# Sequence changes in a minibinder against bacterial carbonic anhydrase

The target is a bacterial carbonic anhydrase.

Target sequence: MQRLLEGYSRFRNEVFPHHSSLFQQLAQGQKPEIALITCSDSRVMPEMIFQCEPGQIFPIRNAGNLVPPPTESQSGVAASVEYAVRALQVADIVVVGHSGCGAMKEILERAHVKDLPLVHSWLHHAGPSAKWLSALFQDAGISDEKKLSLLTQANVMTQLGHLAQHASVAEGILKGTLRLHGWVYDIATGEILALDNESGSFGPLALDLHQNELKIA

Starting binder sequence: MSELMKYFLNGMRKDFLENLDKIEDDGEEALERVIKVMRRALKEDGYEPPEGLSNKEQLRWYAKVLEEKYADNPVPINFLLTVGIAILEEELEK

This is the structural model for those sequences.
């Protein structure tokens, strides 16, 4: 608690006065161009990673950077996505997974099934059952570290598929006003792998915008 | 299934087949690992390849099965192709 109060004191006394015109403009409303769907993991700080000022991104955060399909849940995520697309008219939605994800580990290891029943219920939106995933990896000769990396990538692709099922998102894609992106952030290196729409695989994030766009009909 | 998901799966299947074609005779162990993964995932659905196929022929057969099924159940196929590609890429990097 003390760390939070000290940080607010510095913000109020030292930061806010030097940016008062920005905050006065923000009081009139927000116009972010990008929605980011990230994990709630405390090691993922999108504003720091992407050097964003207040108002530049619309954040949606949850355990595992999940997006439920519209047929399975009326969730806070679904409402946030609709608001981002229809009310704020964002041009881009990015699903950002990350290395060492506790939610992805829980799917593979099931260490807290009894202690975290709501987390496990939520994690069903990541895709196949834990039983099926266990069978998939059995005798595959893949290290536990690699299993986690592959699950993280496959999960990002799954959540993009779920996003595209939401009516607001499907409409934006069809009109050409909305683009979707899938990224994985590595906590240890600061590097991002981006889903390449032609190969369906993840590779280094290109800083040229034309190479990062998903080519969808 | 969304058109986006169809697009991803088509790209992944193409990438899988391209990597498969690059595997040389010394990569048969990697092919056997991918076959085990595919067989385990698809056996209960009744998909088993014809007898007498080479390992590459079995994997091409599995790729065709996955293509025929991904309209019905795309998420498991996403994970299957992800793992299959990873095993083949690991072998090609040796």
């Amino acid at each position: 608690m003390q760390r939070l109060l000290e940080g607010y004191s510095r913000f109020r006394n030292e930061v806010f006065p030097h940016h008062s015109s920005l905050f006065q403009q923000l009081a009139q409303g927000q116009k972010p161009e990008i929605a980011l769907i990230t994990c709630s993991d405390s090691r993922v700080m999108p504003e720091m990673i992407f050097q964003c000022e207040p108002g530049q991104i619309f954040p949606i955060r949850n355990a595992g950077n999940l997006v439920p399909p519209p047929t399975e849940s009326q969730s806070g995520v679904a409402a946030s996505v609709e608001y981002a697309v229809r009310a704020l008219q964002v041009a881009d939605i990015v699903v950002v997974g990350h290395s060492g994800c506790g939610a992805m580990k829980e799917i593979l290891e099931r260490a807290h099934v009894k202690d975290l029943p709501l987390v496990h219920s939520w994690l069903h939106h990541a895709g196949p059952s834990a039983k099926w995933l266990s069978a998939l990896f059995q005798d595959a000769g893949i290290s536990d570290e690699k299993k986690l990396s592959l699950l993280t990538q496959a999960n990002v692709m799954t959540q993009l598929g779920h996003l595209a099922q939401h009516a607001s998102v499907a409409e934006g894609i069809l009109k050409g006003t909305l683009r979707l992106h899938g990224w994985v952030y590595d906590i240890a290196t600061g590097e991002i792998l981006a889903l390449d729409n032609e190969s369906g695989s993840f590779g280094p994030l290109a800083l040229d915008l034309h190479q990062n766009e998903l080519k969808i009909a | 299934m969304s058109e986006l998901m169809k697009y991803f799966l088509n790209g992944m299947r193409k990438d899988f087949l391209e990597n498969l074609d690059k595997i040389e005779d010394d990569g048969e162990e990697a092919l056997e690992r991918v076959i085990k993964v595919m067989r385990r995932a698809l056996k209960e659905d009744g998909y088993e390849p014809p007898e007498g196929l080479s390992n590459k022929e079995q994997l091409r057969w599995y790729a065709k099965v996955l293509e025929e099924k991904y309209a019905d159940n795309p998420v498991p196929i996403n994970f299957l192709l992800t793992v299959g590609i990873a095993i083949l890429e690991e072998e090609l990097e040796k």

All structures and binding outcomes described here are computed predictions, not measurements.

1. The first design applies D15R to the starting sequence. D15, in binder helix 1, only grazes target S199. Once D15R is introduced, the predicted interaction strengthens greatly. R15 hydrogen-bonds to the backbone of target G200 and lies against S201, probably because arginine reaches a strand that the short aspartate cannot. This design becomes the parent sequence, on which further changes are made and against which they are judged.

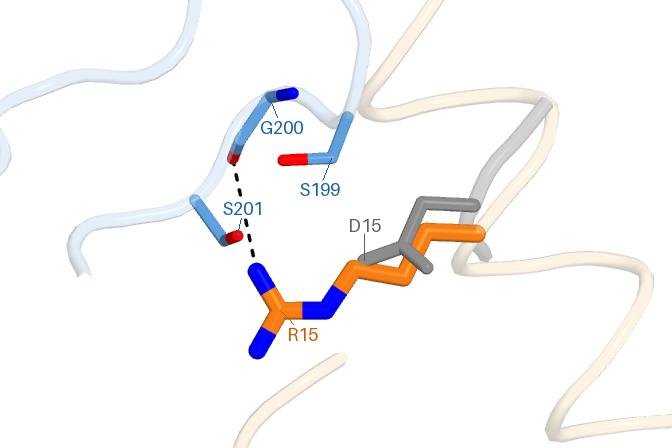
D15R beside target S199, G200 and S201, with the old side chain in gray, the new one in orange and target residues in blue. These views use one predicted model apiece and draw its polar contacts as dashes; some don't hold up in repeat predictions, and the text doesn't count them.

2. V75D replaces a helix 4 valine that rests on target G127, P128 and T158. If the binder is given V75D, it is expected to bind about as well as before. D75 only brushes those residues, which suggests that the valine's packing contributes little. The parent sequence is retained.

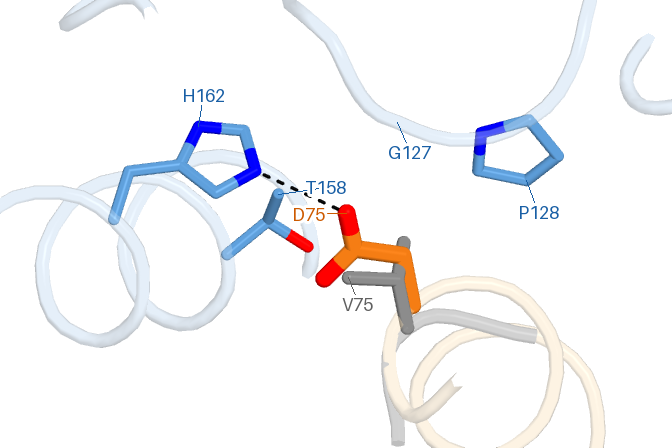
V75D near target G127, P128 and T158.

3. G11H adds a side chain in helix 1, where the glycine makes marginal contact with target E198, S199 and G200. When G11H is modeled, the stability of the complex is essentially unaffected. H11 meets target E198 and hydrogen-bonds to its backbone, but binder M12 loses target G200 and binder N78 loses target M157, so gains and losses may cancel. The change is not kept.

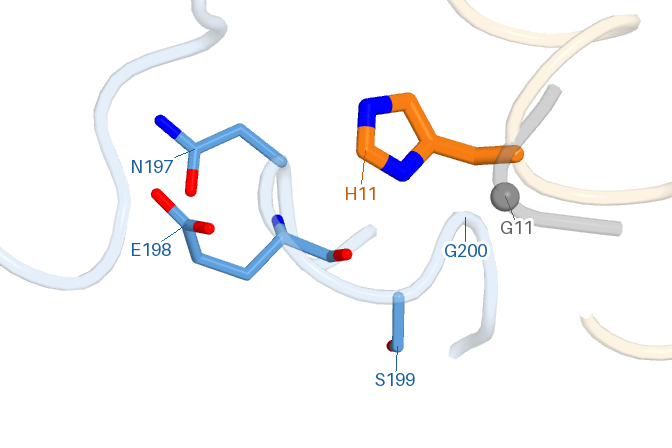
G11H alongside target residues N197 to G200.

4. F79Y adds a hydroxyl to a helix 4 ring seated among target W132, L133, L151 and A154. Predicted affinity after F79Y is improved. Y79 keeps most of these neighbors, trades target W132 for P128, and hydrogen-bonds to T158 and the backbone of A126. The likely benefit is that the hydroxyl finds polar partners while the ring still fills a hydrophobic site. F79Y joins the parent sequence.

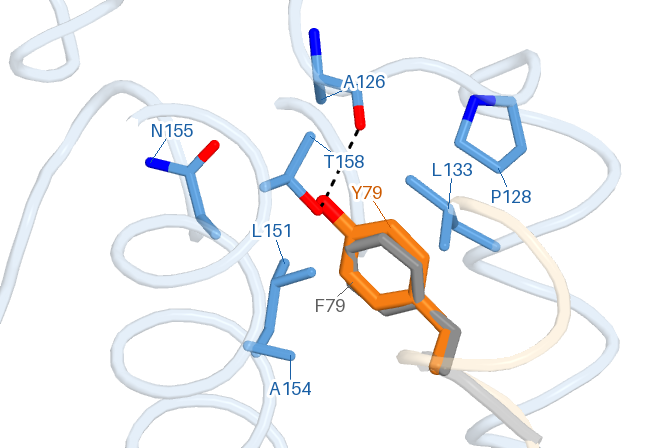
F79Y among target A126, P128, L133, L151, A154 and T158.

5. V37I+A41T alters helix 2, where V37 contacts target D139 and A140, and A41 skims target W132. There is reason to expect that the pair makes binding neither stronger nor weaker. I37 touches target L136 and D139, and T41 settles against W132. These modest enlargements seem to adjust the packing without improving it, and neither is kept.

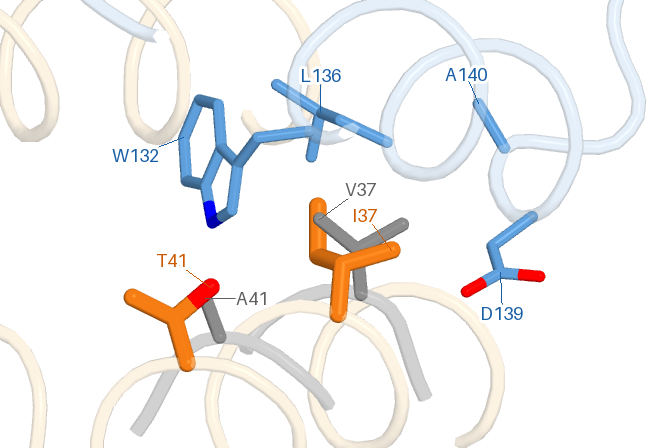
V37I+A41T facing target W132, L136, D139 and A140.

6. R40Y replaces the helix 2 arginine that lies against target D139 and forms a salt bridge with it. Once R40Y is introduced, the modeled interaction weakens. Y40 rests on target W132 and A135 instead, and binder V37 also loses contact with target D139. The neutral ring's packing apparently does not make up for the lost charge pair. The parent sequence keeps R40.

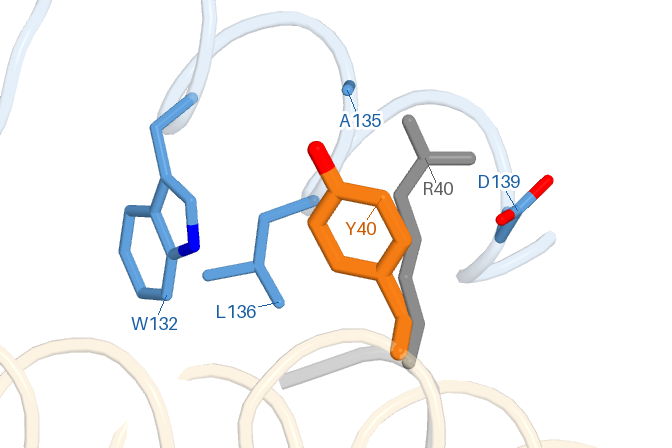
R40Y with target W132, A135, L136 and D139.

7. P76E exchanges a helix 4 proline that sits against target W132. If the binder is given P76E, its predicted binding is much the same. E76 still contacts target W132 and also reaches P128. Its methylene groups may stand in for the proline ring, while its charge finds no salt bridge. The change is set aside.

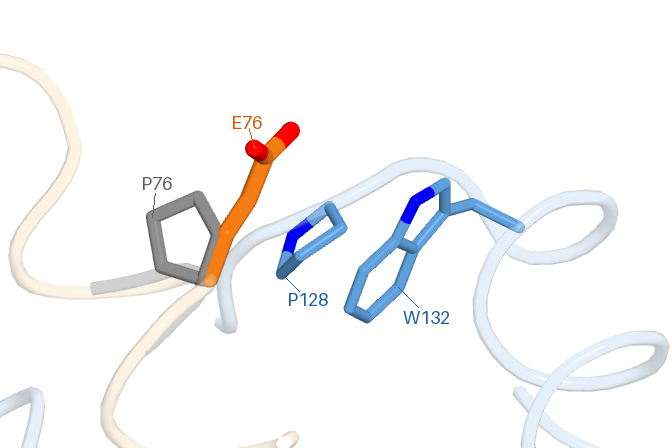
P76E next to target P128 and W132.

8. F8I+P76M changes two helices. In helix 1, F8 contacts target M157, L195, N197 and G200, and in helix 4, P76 contacts target W132. When the pair is modeled, the complex is stabilized. I8 keeps the phenylalanine's partners except G200, and M76 stays on target W132. Elsewhere, binder L4, M12 and Y79 gain contacts with target I216, M157 and A126, respectively. The new aliphatic side chains may let the helices seat better, but neither change is tested alone, so the gain belongs to the pair. Both enter the parent sequence.

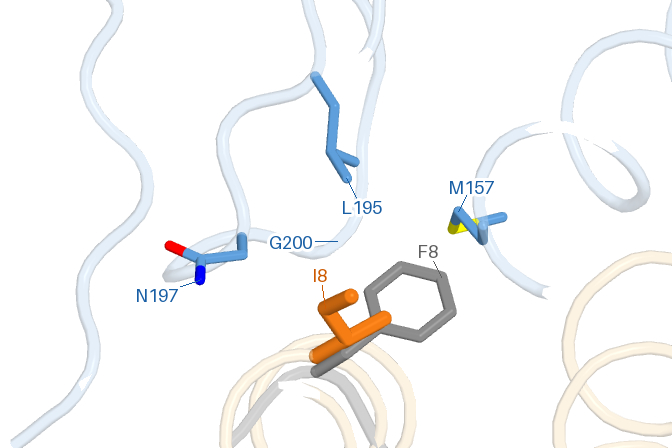
F8I with target M157, L195, N197 and G200.

9. L4Y replaces a helix 1 leucine surrounded by target L160, A164, L180, L214 and I216. There is reason to expect that L4Y leaves binding about as strong as before. Y4 retains target L160, A164 and L180 but not the loop residues L214 and I216. The patch appears to accept a larger ring without rewarding it, and L4 stays.

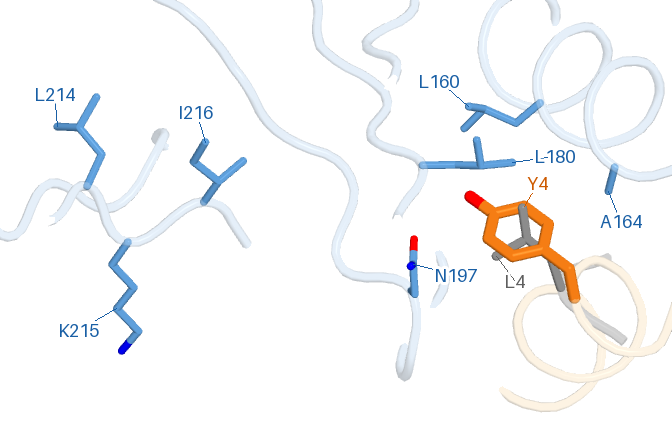
L4Y among target L160, A164, L180, L214 and I216.

10. Y7R+M12Q makes helix 1 more polar. Y7 lies across target N197, E198, K215, I216 and A217, while M12 touches target M157 and G200. Once both changes are introduced, the predicted interaction persists largely unaltered. R7 contacts only target E198, forming a salt bridge, and Q12 keeps only target G200. The charge pair may offset the reduced packing. Neither change is carried forward.

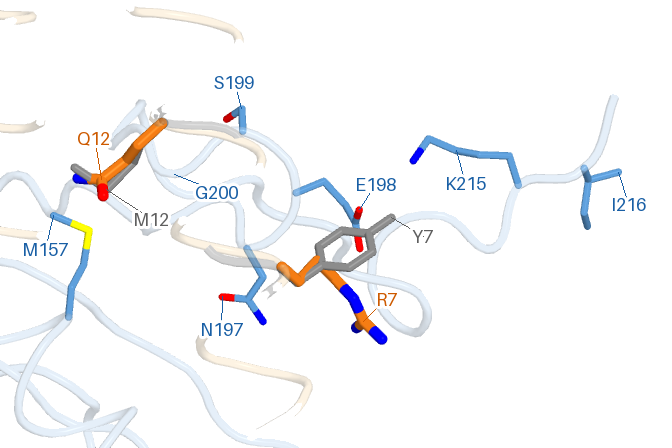
Y7R+M12Q near target M157, N197, E198, G200, K215 and I216.

11. Y7K changes only the tyrosine, which spans the target loops at N197 to E198 and K215 to A217. If the binder is given Y7K, it is expected to bind no differently. K7 contacts target N197 and forms a salt bridge with E198, giving up the other loop. As with arginine, a charge pair plausibly substitutes for the ring's broader contact. The parent sequence keeps Y7.

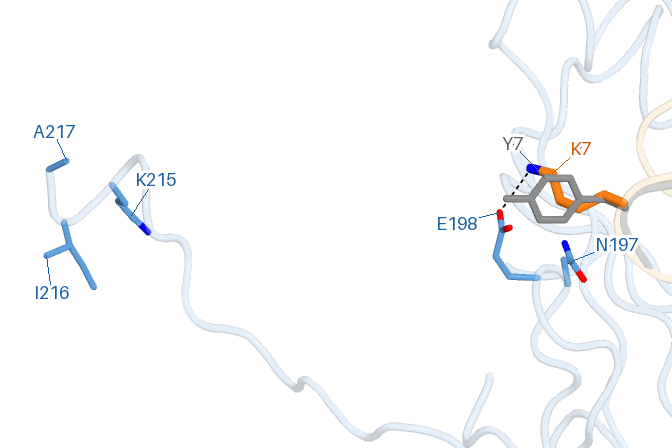
Y7K with target N197, E198, K215, I216 and A217.

12. V37N puts an amide in place of the helix 2 valine that touches target D139. When V37N is modeled, the complex is about as stable as before. N37 contacts target L136 instead, which suggests that this position does not need a hydrophobic side chain. The change is not adopted.

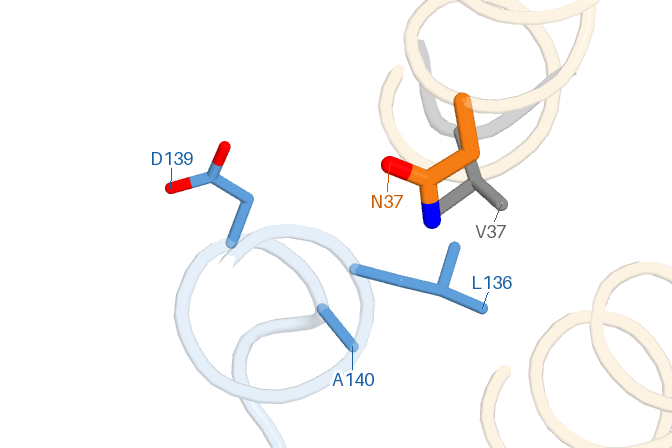
V37N facing target L136, D139 and A140.

13. E3G removes a side chain near the start of helix 1 that scarcely reaches target I216. Computed affinity after E3G is essentially unchanged. G3 makes only glancing contact with target A217, and the glutamate probably had little to contribute. The parent sequence stands.

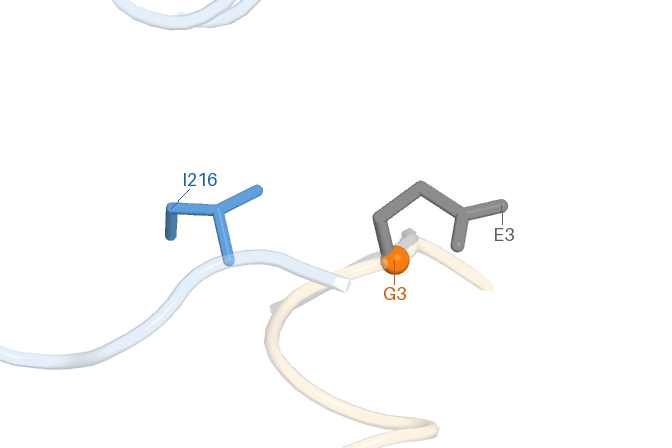
E3G near target I216.

14. G11P+A86D alters helices 1 and 4. G11 lies at the fringe of target residues N197 to G200, and A86 rests on target L150. There is reason to expect that the pair makes binding far weaker. The binder can no longer be placed reliably on the target, so no contacts are available to explain the result. Proline lacks a backbone amide hydrogen and could disrupt helix 1, while aspartate would press a charge against a leucine. Either or both may be responsible, and both are dropped.

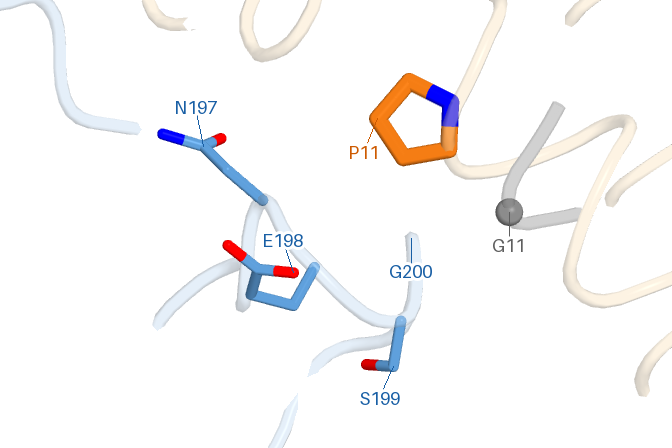
G11P alongside target residues N197 to G200.

15. E3K reverses the charge of the helix 1 glutamate that grazes target I216. Once E3K is introduced, the modeled interaction holds at about the same strength. K3 lies against target I216 while binder Y7 loses its contact there, so one contact may simply replace another. The change is not kept.

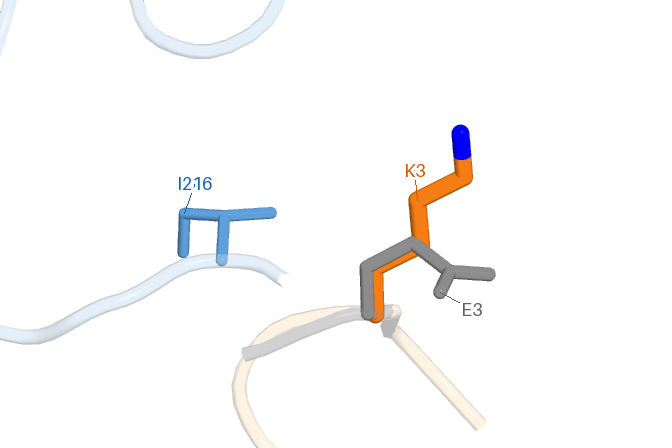
E3K near target I216.

16. I87V shortens a helix 4 side chain that contacts target A140. If the binder is given I87V, it is predicted to bind about equally well. V87 touches target A140 and I142, so the smaller branched side chain seems sufficient here. The parent sequence keeps I87.

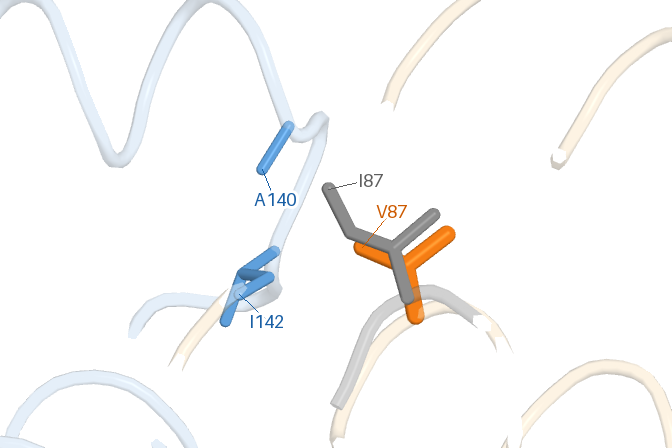
I87V beside target A140 and I142.

17. E3D keeps the charge but shortens the helix 1 side chain at the edge of target I216. When E3D is modeled, the complex is essentially unaffected. D3 has no consistent contact with the target. Together with the glycine and lysine designs, this suggests that position 3 is peripheral. E3 remains.

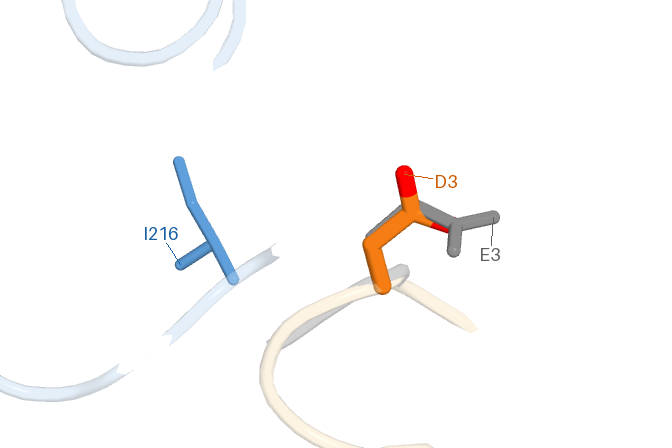
E3D near target I216.

18. V37I, this time alone, enlarges the helix 2 valine next to target D139. Predicted affinity after V37I is about the same. I37 adds contact with target L136, but binder Y79 loses its own contact with that leucine, so packing seems merely redistributed. The change is not adopted.

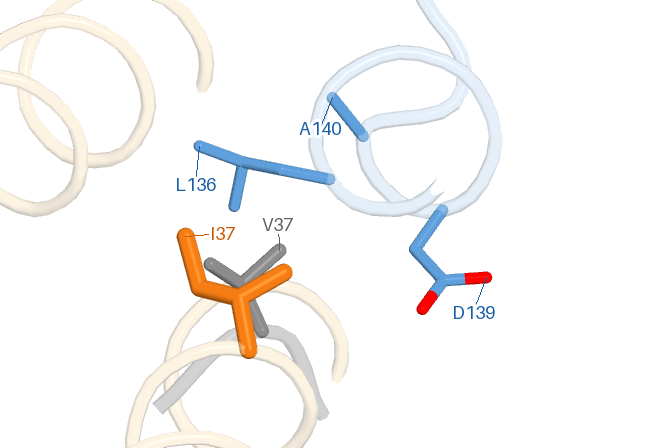
V37I facing target L136, D139 and A140.

The best design overall carries F8I+D15R+P76M+F79Y. It is predicted to bind far better than the starting sequence, and its interface is modeled with confidence.

Final binder sequence: MSELMKYILNGMRKRFLENLDKIEDDGEEALERVIKVMRRALKEDGYEPPEGLSNKEQLRWYAKVLEEKYADNPVMINYLLTVGIAILEEELEK

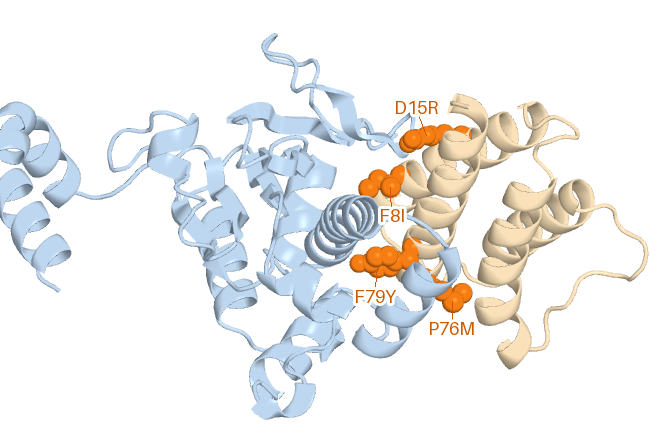
The final complex, with the target in pale blue, the binder in pale orange and the side chains that differ from the start as orange spheres.

Against this target, the predictions favor a hydrophobic contact surface supported by well-placed polar groups. In binder helix 4, they prefer tyrosine to phenylalanine at position 79, where the ring sits among target W132, L133, L136, F137, L151 and A154 and the hydroxyl can bond to the backbone of A126. Around it, binder M76 and L80 cover target W132, binder V83 meets target L136 and F137, and binder T82 and A86 rest on target L150. Binder N78 hydrogen-bonds to target T158 and the backbone of A154.

In helix 1, the predictions favor arginine over aspartate at position 15, within reach of the target G200 backbone. They also favor isoleucine at position 8, against target M157 and L195, when paired with methionine at position 76. In helix 2, they favor keeping arginine at position 40 for its salt bridge with target D139. Binder positions 3, 4, 7, 12, 37, 41, 75 and 87 tolerate the changes tried without a predicted gain, and position 11 likewise tolerates histidine. The predictions argue against trading the position 40 salt bridge for a tyrosine ring, and most strongly against combining proline at position 11 with aspartate at position 86.